Nanobody mutations at a helix and loop surface of inosine-5-monophosphate dehydrogenase

The starting design is a 112-residue nanobody (VHH) that sits against a patch of helix and loop on inosine-5-monophosphate dehydrogenase from Betaproteobacteria, mainly through its CDR2 and CDR3 loops. All structures and binding outcomes here are predictions, with no affinity measurements behind them.

Target sequence: MPMRKVGDVIRGQTVVTAARTLSVFEASKKMAQARVGAIMVVEGERLTGLFTERDALNRVLATGLDPTRTTLADVMTTTLQTIDAEQPLGHAMHLMFEGGFRHVPVVKGDRPIGMVSARDALGTEMIAFEQELEQRASITELL

Starting nanobody sequence: EVQLVESGGGLVQAGGSLRLSCVASGIDVSTTALAWYRQPPGNERDWVATIFQMQIEYADSVKGRFTVSRDNAKNTLYLQMNSLEPEDTATYYCWDIHRDIWGQGTLVTVSS

Residues are numbered sequentially along each chain, not by an antibody scheme. At the center of the site are the target's Thr63, Gly64 and Leu65, where a helix gives way to a loop. The nanobody surrounds Thr63 with framework Trp47, CDR2 Thr50, and CDR3 Trp95 and Ile97. On one side, its Phe52 lies against target Leu65 and Asp74, and its Gln55 reaches target Asp66 and Arg69. On another, its His98 meets target Val75 and Met76.

Each mutant is made from, and compared with, the best design so far, called the incumbent. All mutations are in the nanobody.

1. Q: What does Glu57 to Lys in CDR2 do? A: Predicted affinity is higher, and this mutant becomes the incumbent. Both side chains rest against target Gly64, while the nanobody's Trp47 loses its contact with that glycine. No new contact explains the gain, though the reversed charge may suit the wider surroundings better.

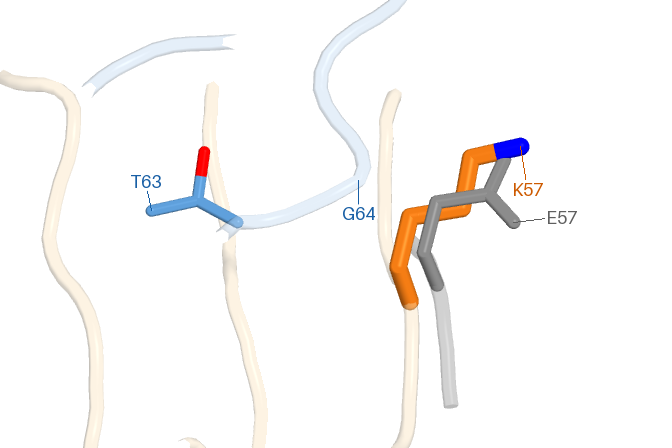
Glu57 to Lys beside target Thr63 and Gly64, with the old side chain in gray, the new one in orange and target residues in blue. Here and below, any dashes link polar atoms that lie close in one sampled model; a bond that most other predictions lack is treated as absent in the text.

2. Q: What follows from Thr50 to Gln in CDR2 together with Asp100 to Ser in CDR3? A: The mutant is a far poorer predicted binder. Thr50 hydrogen-bonds to the backbone of target Thr63 and fits against Thr63 and Leu65, whereas Asp100 only grazes target Arg59. The mutant cannot be placed reliably on the target. A longer glutamine may not fit the threonine's niche, but the effects of the two mutations cannot be separated.

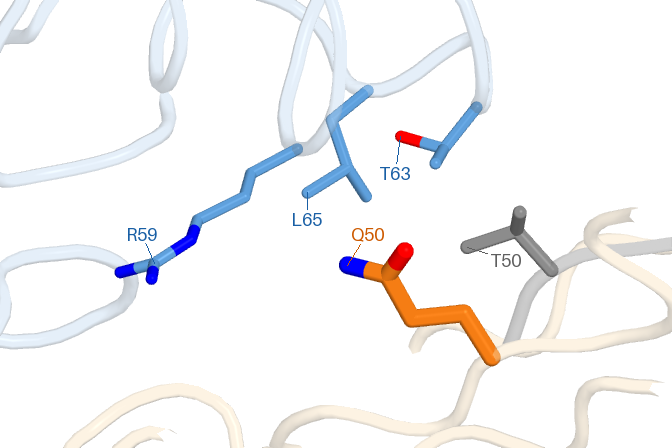
Thr50 to Gln, shown with target Arg59, Thr63 and Leu65.

3. Q: How does Gln55 to Phe in CDR2 fare? A: It is predicted to weaken binding greatly. In the incumbent, the glutamine hydrogen-bonds to target Thr70 and to the backbone of target Asp66. A phenyl ring can make neither bond and adds bulk beside a polar loop. That is a plausible cause, although the mutant yields no dependable bound structure to inspect.

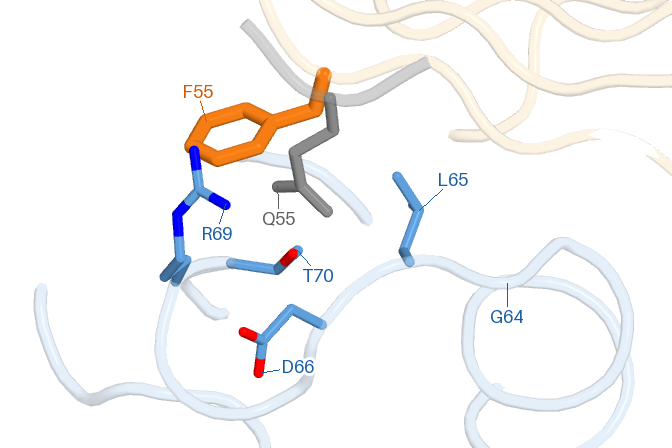
Gln55 to Phe, laid onto the earlier design's pose, near target Asp66, Arg69 and Thr70.

4. Q: What is the effect of Gln53 to Arg, also in CDR2? A: The mutation is computed to be favorable and is carried forward. The glutamine has no consistent contact with the target, while the arginine just reaches target Asp74. The nanobody's Trp95 also settles against target Thr63 in this model. Attraction between the arginine and the acidic aspartate may help, even with so little direct contact.

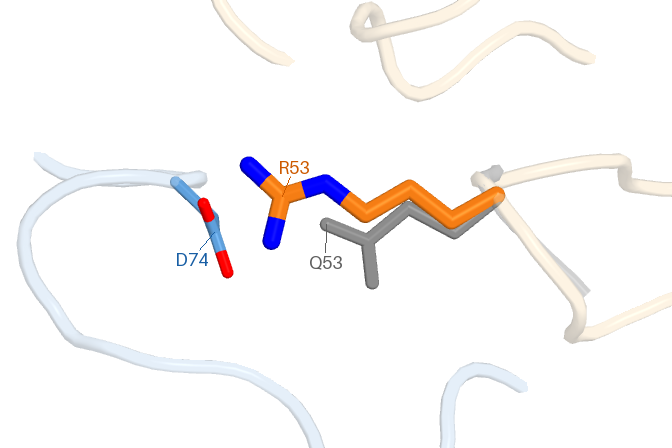
Gln53 to Arg, shown with target Asp74.

5. Q: What happens with Ala33 to Asp in CDR1? A: Predicted affinity is far lower. The alanine's methyl group lightly brushes target Leu65, and with aspartate in its place the nanobody's position becomes uncertain. A carboxylate is costly to strip of water, so it is probably ill suited to a spot beside a hydrophobic leucine.

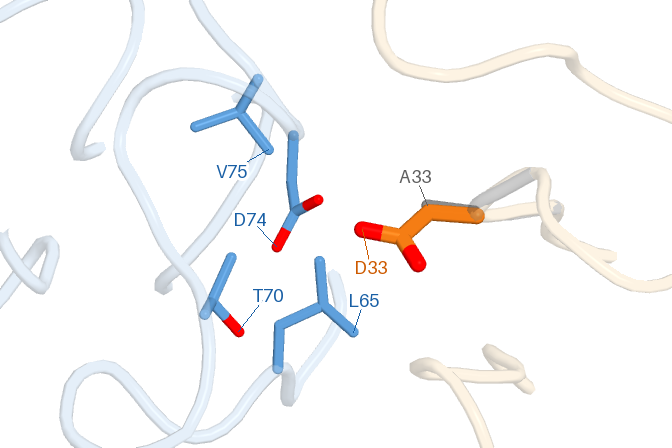
Ala33 to Asp, overlaid on the earlier design's pose, with target Leu65, Thr70, Asp74 and Val75.

6. Q: How does Ile97 to Asp in CDR3 compare with the incumbent? A: It is computed to be strongly unfavorable. The isoleucine lies against target Arg59 and Thr63. An aspartate could in principle pair with that arginine, but no trustworthy complex emerges. The likely lesson is that this spot calls for a fitted nonpolar surface more than an opposite charge.

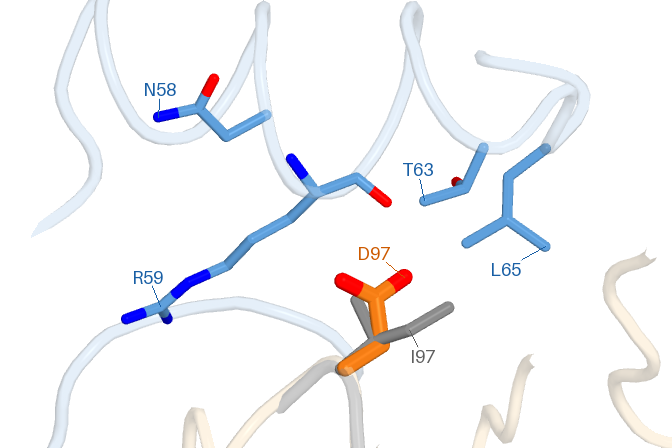
Ile97 to Asp, laid onto the earlier design's pose, with target Asn58, Arg59, Thr63 and Leu65.

7. Q: What does Ala33 to Gly in CDR1 do? A: This mutant is a poorer predicted binder. Removing the methyl group ends the light touch on target Leu65 and leaves no lasting contact at this position. Glycine also makes a backbone more flexible. Either effect could contribute, and alanine appears to suit the spot by being small and nonpolar.

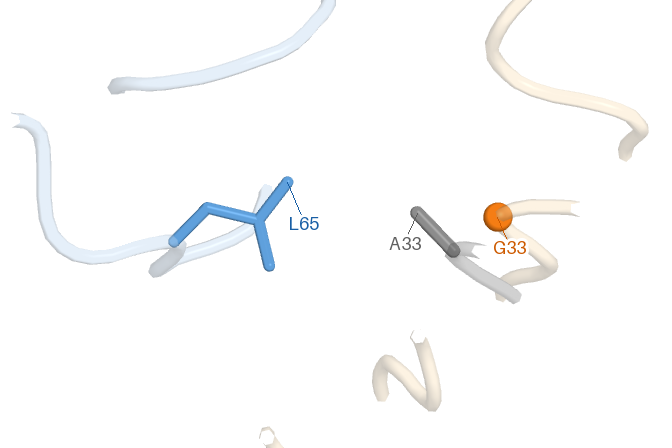
Ala33 to Gly, shown with target Leu65.

8. Q: What comes of pairing Phe52 to Asn in CDR2 with Ile97 to Ala in CDR3? A: Together they are predicted to weaken binding by a large margin. Asn52 hydrogen-bonds to target Asp74 but gives up the ring's contact with Leu65. Ala97 still touches target Arg59 and bonds to it through its own backbone, but no longer reaches Thr63. The nanobody's Trp95 also leaves Thr63, and its His98 trades hydrogen bonds with target Arg59 and Met76 for bonds to the backbone of Ala73 and Asp74. The new polar contacts seem not to repay the lost nonpolar ones, though neither mutation can be blamed alone.

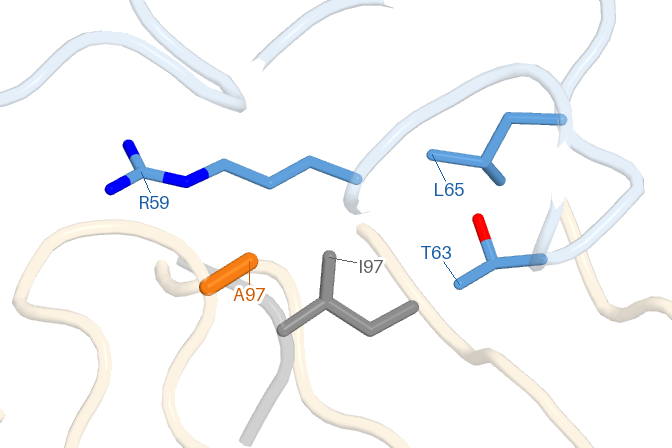
Ile97 to Ala beside target Arg59, Thr63 and Leu65.

9. Q: How does His98 to Lys in CDR3 fare? A: The mutant is a far better predicted binder and takes over as incumbent. Both residues lie against target Asp74 and Val75 and bond through their own backbone to target Arg59. The histidine's hydrogen bond to the backbone of target Met76 is replaced by one to the backbone of Ala73, and the nanobody's Trp95 loses contact with target Thr63. A flexible, positively charged side chain may be better matched to the backbone carbonyls and the aspartate here.

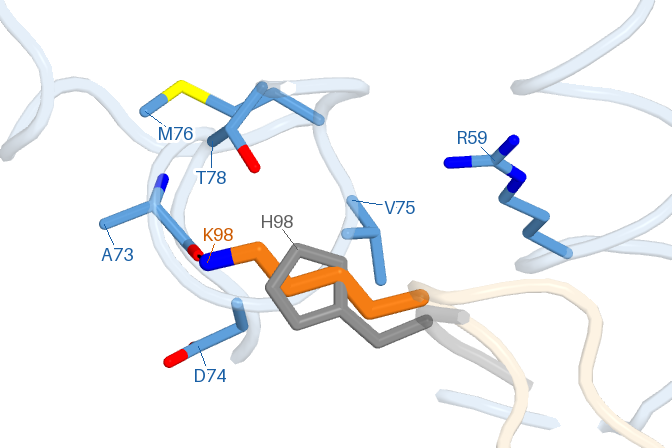
His98 to Lys among target Arg59, Ala73, Asp74, Val75 and Met76.

10. Q: What is the effect of Gln55 to Asp in CDR2? A: Predicted affinity is about the same, so the incumbent stays. The glutamine rests on target Arg69 and hydrogen-bonds to Thr70 and the backbone of Asp66 and Arg69. The aspartate instead forms a salt bridge with Arg69. Elsewhere, nanobody Ala33 closes against target Leu65, and nanobody Arg53 forms a salt bridge with target Asp74. The gains and losses appear to cancel.

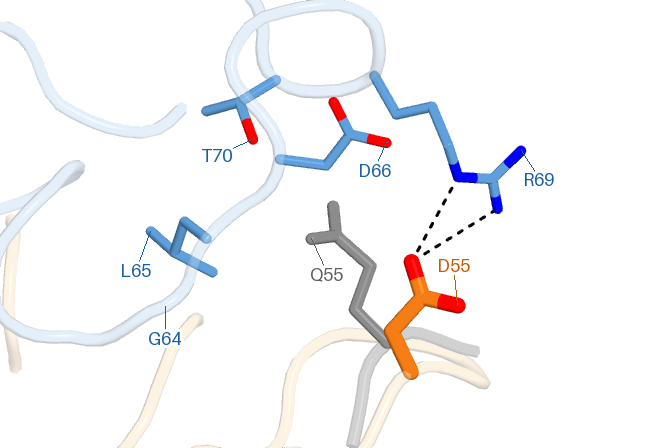
Gln55 to Asp beside target Leu65, Asp66, Arg69 and Thr70.

11. Q: What happens with Phe52 to Trp in CDR2? A: The mutation is computed to be unfavorable. Tryptophan keeps the contacts with target Leu65 and Asp74 and adds a hydrogen bond to Asp74, while nanobody Gln55 gains contact with Leu65. These contacts do not explain the result. The larger ring may simply be harder to accommodate.

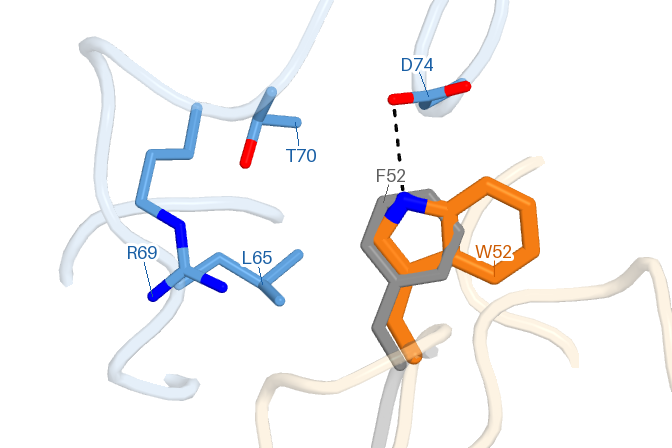
Phe52 to Trp, shown with target Leu65, Arg69, Thr70 and Asp74.

12. Q: What follows from Phe52 to Leu in CDR2 together with Lys98 to Pro in CDR3? A: The pair is predicted to strengthen binding, and both mutations enter the incumbent. Leu52 keeps the contacts with target Leu65 and Asp74 and also meets Thr70. Pro98 retains the backbone hydrogen bond to target Arg59 and the contact with Val75, but lets go of Ala73 and Asp74. Nanobody Arg53 gains a salt bridge with target Asp74, and nanobody Trp47 and Gln55 come against target Gly64 and Leu65, respectively. Leucine may let CDR2 seat more closely and proline may stiffen CDR3, but the credit cannot be divided.

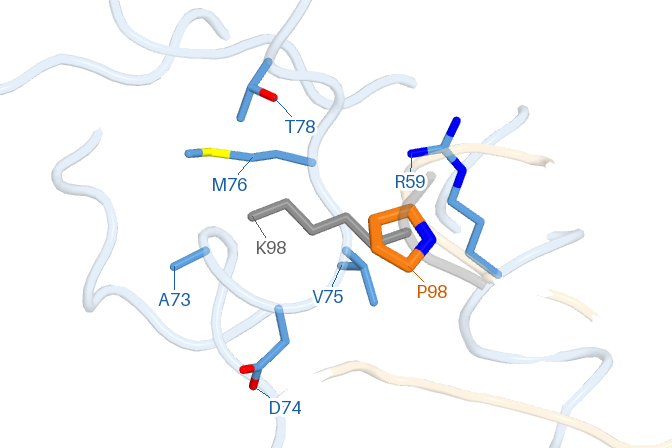
Lys98 to Pro among target Arg59, Ala73, Asp74 and Val75.

13. Q: How do Thr50 to Asn and Leu52 to Asn, both in CDR2, fare together? A: Predicted affinity is much lower. In the incumbent, both positions touch target Leu65, with Thr50 also bonded to the backbone of target Thr63 and Leu52 reaching target Thr70 and Asp74. The mutant has no well-defined binding mode. Polar amides probably make a poor cover for the target's leucine, although each mutation's share is unknown.

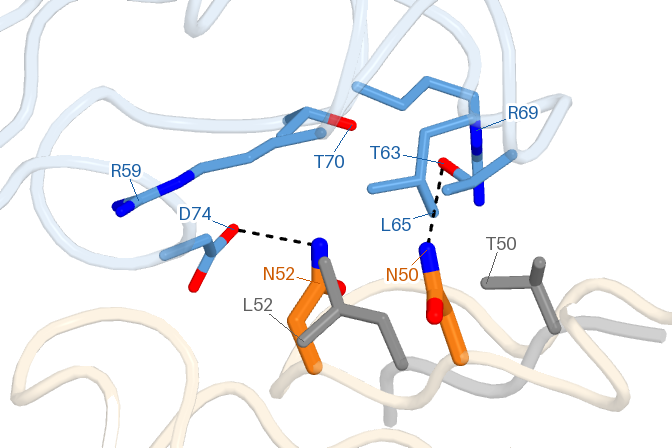
Thr50 to Asn and Leu52 to Asn, with target Thr63, Leu65, Thr70 and Asp74.

14. Q: What does Gln55 to Asp do now that Leu52 and Pro98 are present? A: It is again computed to be roughly neutral and is not kept. A salt bridge with target Arg69 replaces the glutamine's hydrogen bonds to target Asp66, Arg69 and Thr70 and its close fit against Leu65 and Arg69. Nanobody Lys57 also loses contact with target Gly64. This loop seems about equally well served by a charge pair or by neutral hydrogen bonds.

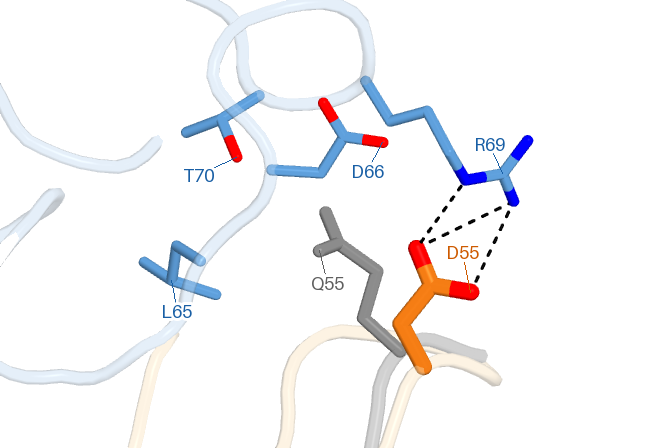
Gln55 to Asp, shown with target Leu65, Asp66, Arg69 and Thr70.

15. Q: What is the effect of Pro98 to Asp in CDR3? A: The result is a much poorer predicted binder. Proline sits against target Val75 and bonds through its backbone to target Arg59, whereas the mutant cannot be positioned with any certainty. Unlike histidine, lysine or proline, aspartate would bring a negative charge toward target Asp74 and nearby backbone carbonyls, which may repel it.

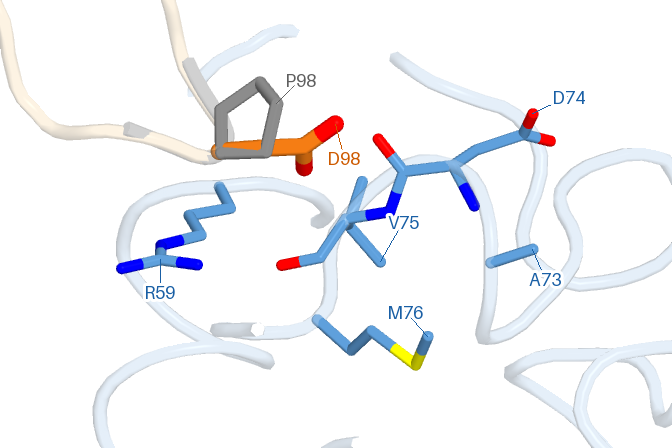
Pro98 to Asp, overlaid on the earlier design's pose, near target Arg59, Asp74 and Val75.

16. Q: How does Lys57 to Arg in CDR2 compare with the incumbent? A: Predicted affinity is essentially unchanged, and lysine stays. The lysine lies against target Gly64, close to the similarly charged target Arg69. Arginine keeps the Gly64 contact and adds a hydrogen bond to its backbone, with no evident benefit. The two basic side chains appear interchangeable here.

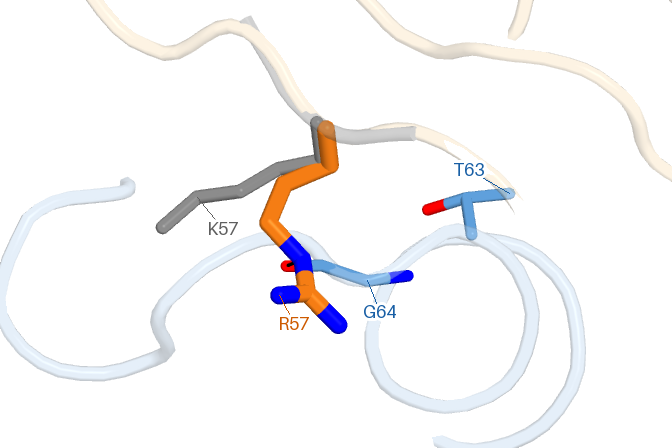
Lys57 to Arg beside target Thr63 and Gly64.

17. Q: What comes of Arg53 to Tyr in CDR2 combined with Ile97 to Phe in CDR3? A: The combination is computed to be highly unfavorable. Tyr53 only skims target Asp74, so the salt bridge is gone. Phe97 keeps the contacts with target Arg59 and Thr63, reaches Leu65 and bonds through its backbone to Arg59. Its neighbor Pro98, however, loses its hold on target Arg59 and Val75 while gaining a backbone hydrogen bond with target Thr78, and nanobody Trp47 leaves target Gly64. The lost charge pair, a CDR3 displaced by the larger ring, or both could be responsible.

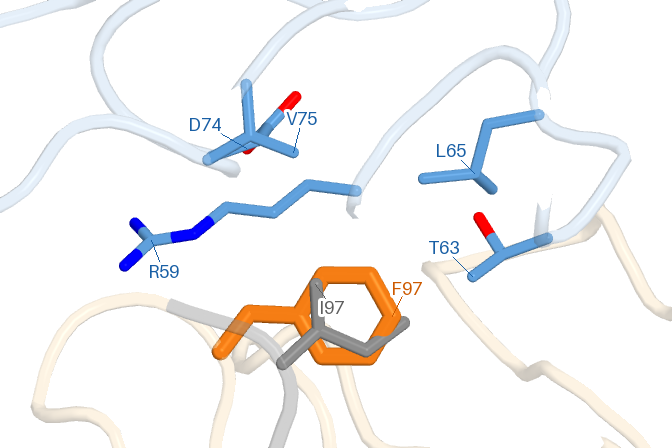
Ile97 to Phe among target Arg59, Thr63, Leu65, Asp74 and Val75.

The best design overall is mutant 12, a far better predicted binder than the start, with a confidently modelled interface. It differs from the starting design by Phe52 to Leu, Gln53 to Arg, Glu57 to Lys and His98 to Pro.

Final nanobody sequence: EVQLVESGGGLVQAGGSLRLSCVASGIDVSTTALAWYRQPPGNERDWVATILRMQIKYADSVKGRFTVSRDNAKNTLYLQMNSLEPEDTATYYCWDIPRDIWGQGTLVTVSS

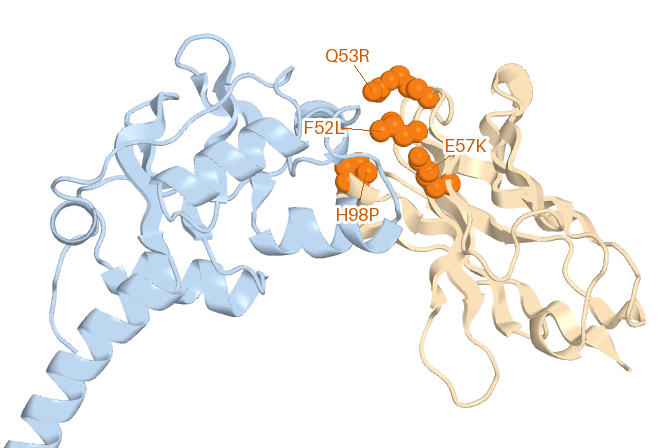
The whole final complex, with the target in pale blue, the nanobody in pale orange and the side chains that differ from the start as orange spheres.

Against this target, the predictions favor a closely fitted, largely nonpolar cover over target Thr63, Gly64 and Leu65. The nanobody supplies it with Trp47, with a compact Thr50 that also bonds to the target backbone, and with medium-sized aliphatic side chains at 52 and 97. A small alanine at 33 sits at its margin. The preferences for Thr50 and Leu52 are less certain, since they rest on paired mutations.

Around that core, the predictions favor polar groups matched to their surroundings: arginine at nanobody position 53 facing target Asp74, glutamine or aspartate at 55 facing target Arg69, and lysine or arginine over glutamate at 57. At nanobody position 98 they favor lysine, or proline in combination with Leu52, each keeping a backbone bond to target Arg59 and contact with target Val75.

They disfavor aspartate at nanobody positions 33, 97 and 98, glycine at 33, tryptophan at 52 and phenylalanine at 55. Combinations that put polar amides at 50 or 52, or that shrink or enlarge Ile97, are also much poorer predicted binders. An extra hydrogen bond is not by itself a sign of higher predicted affinity, and preserving the fit around target Thr63 and Leu65 appears to matter more.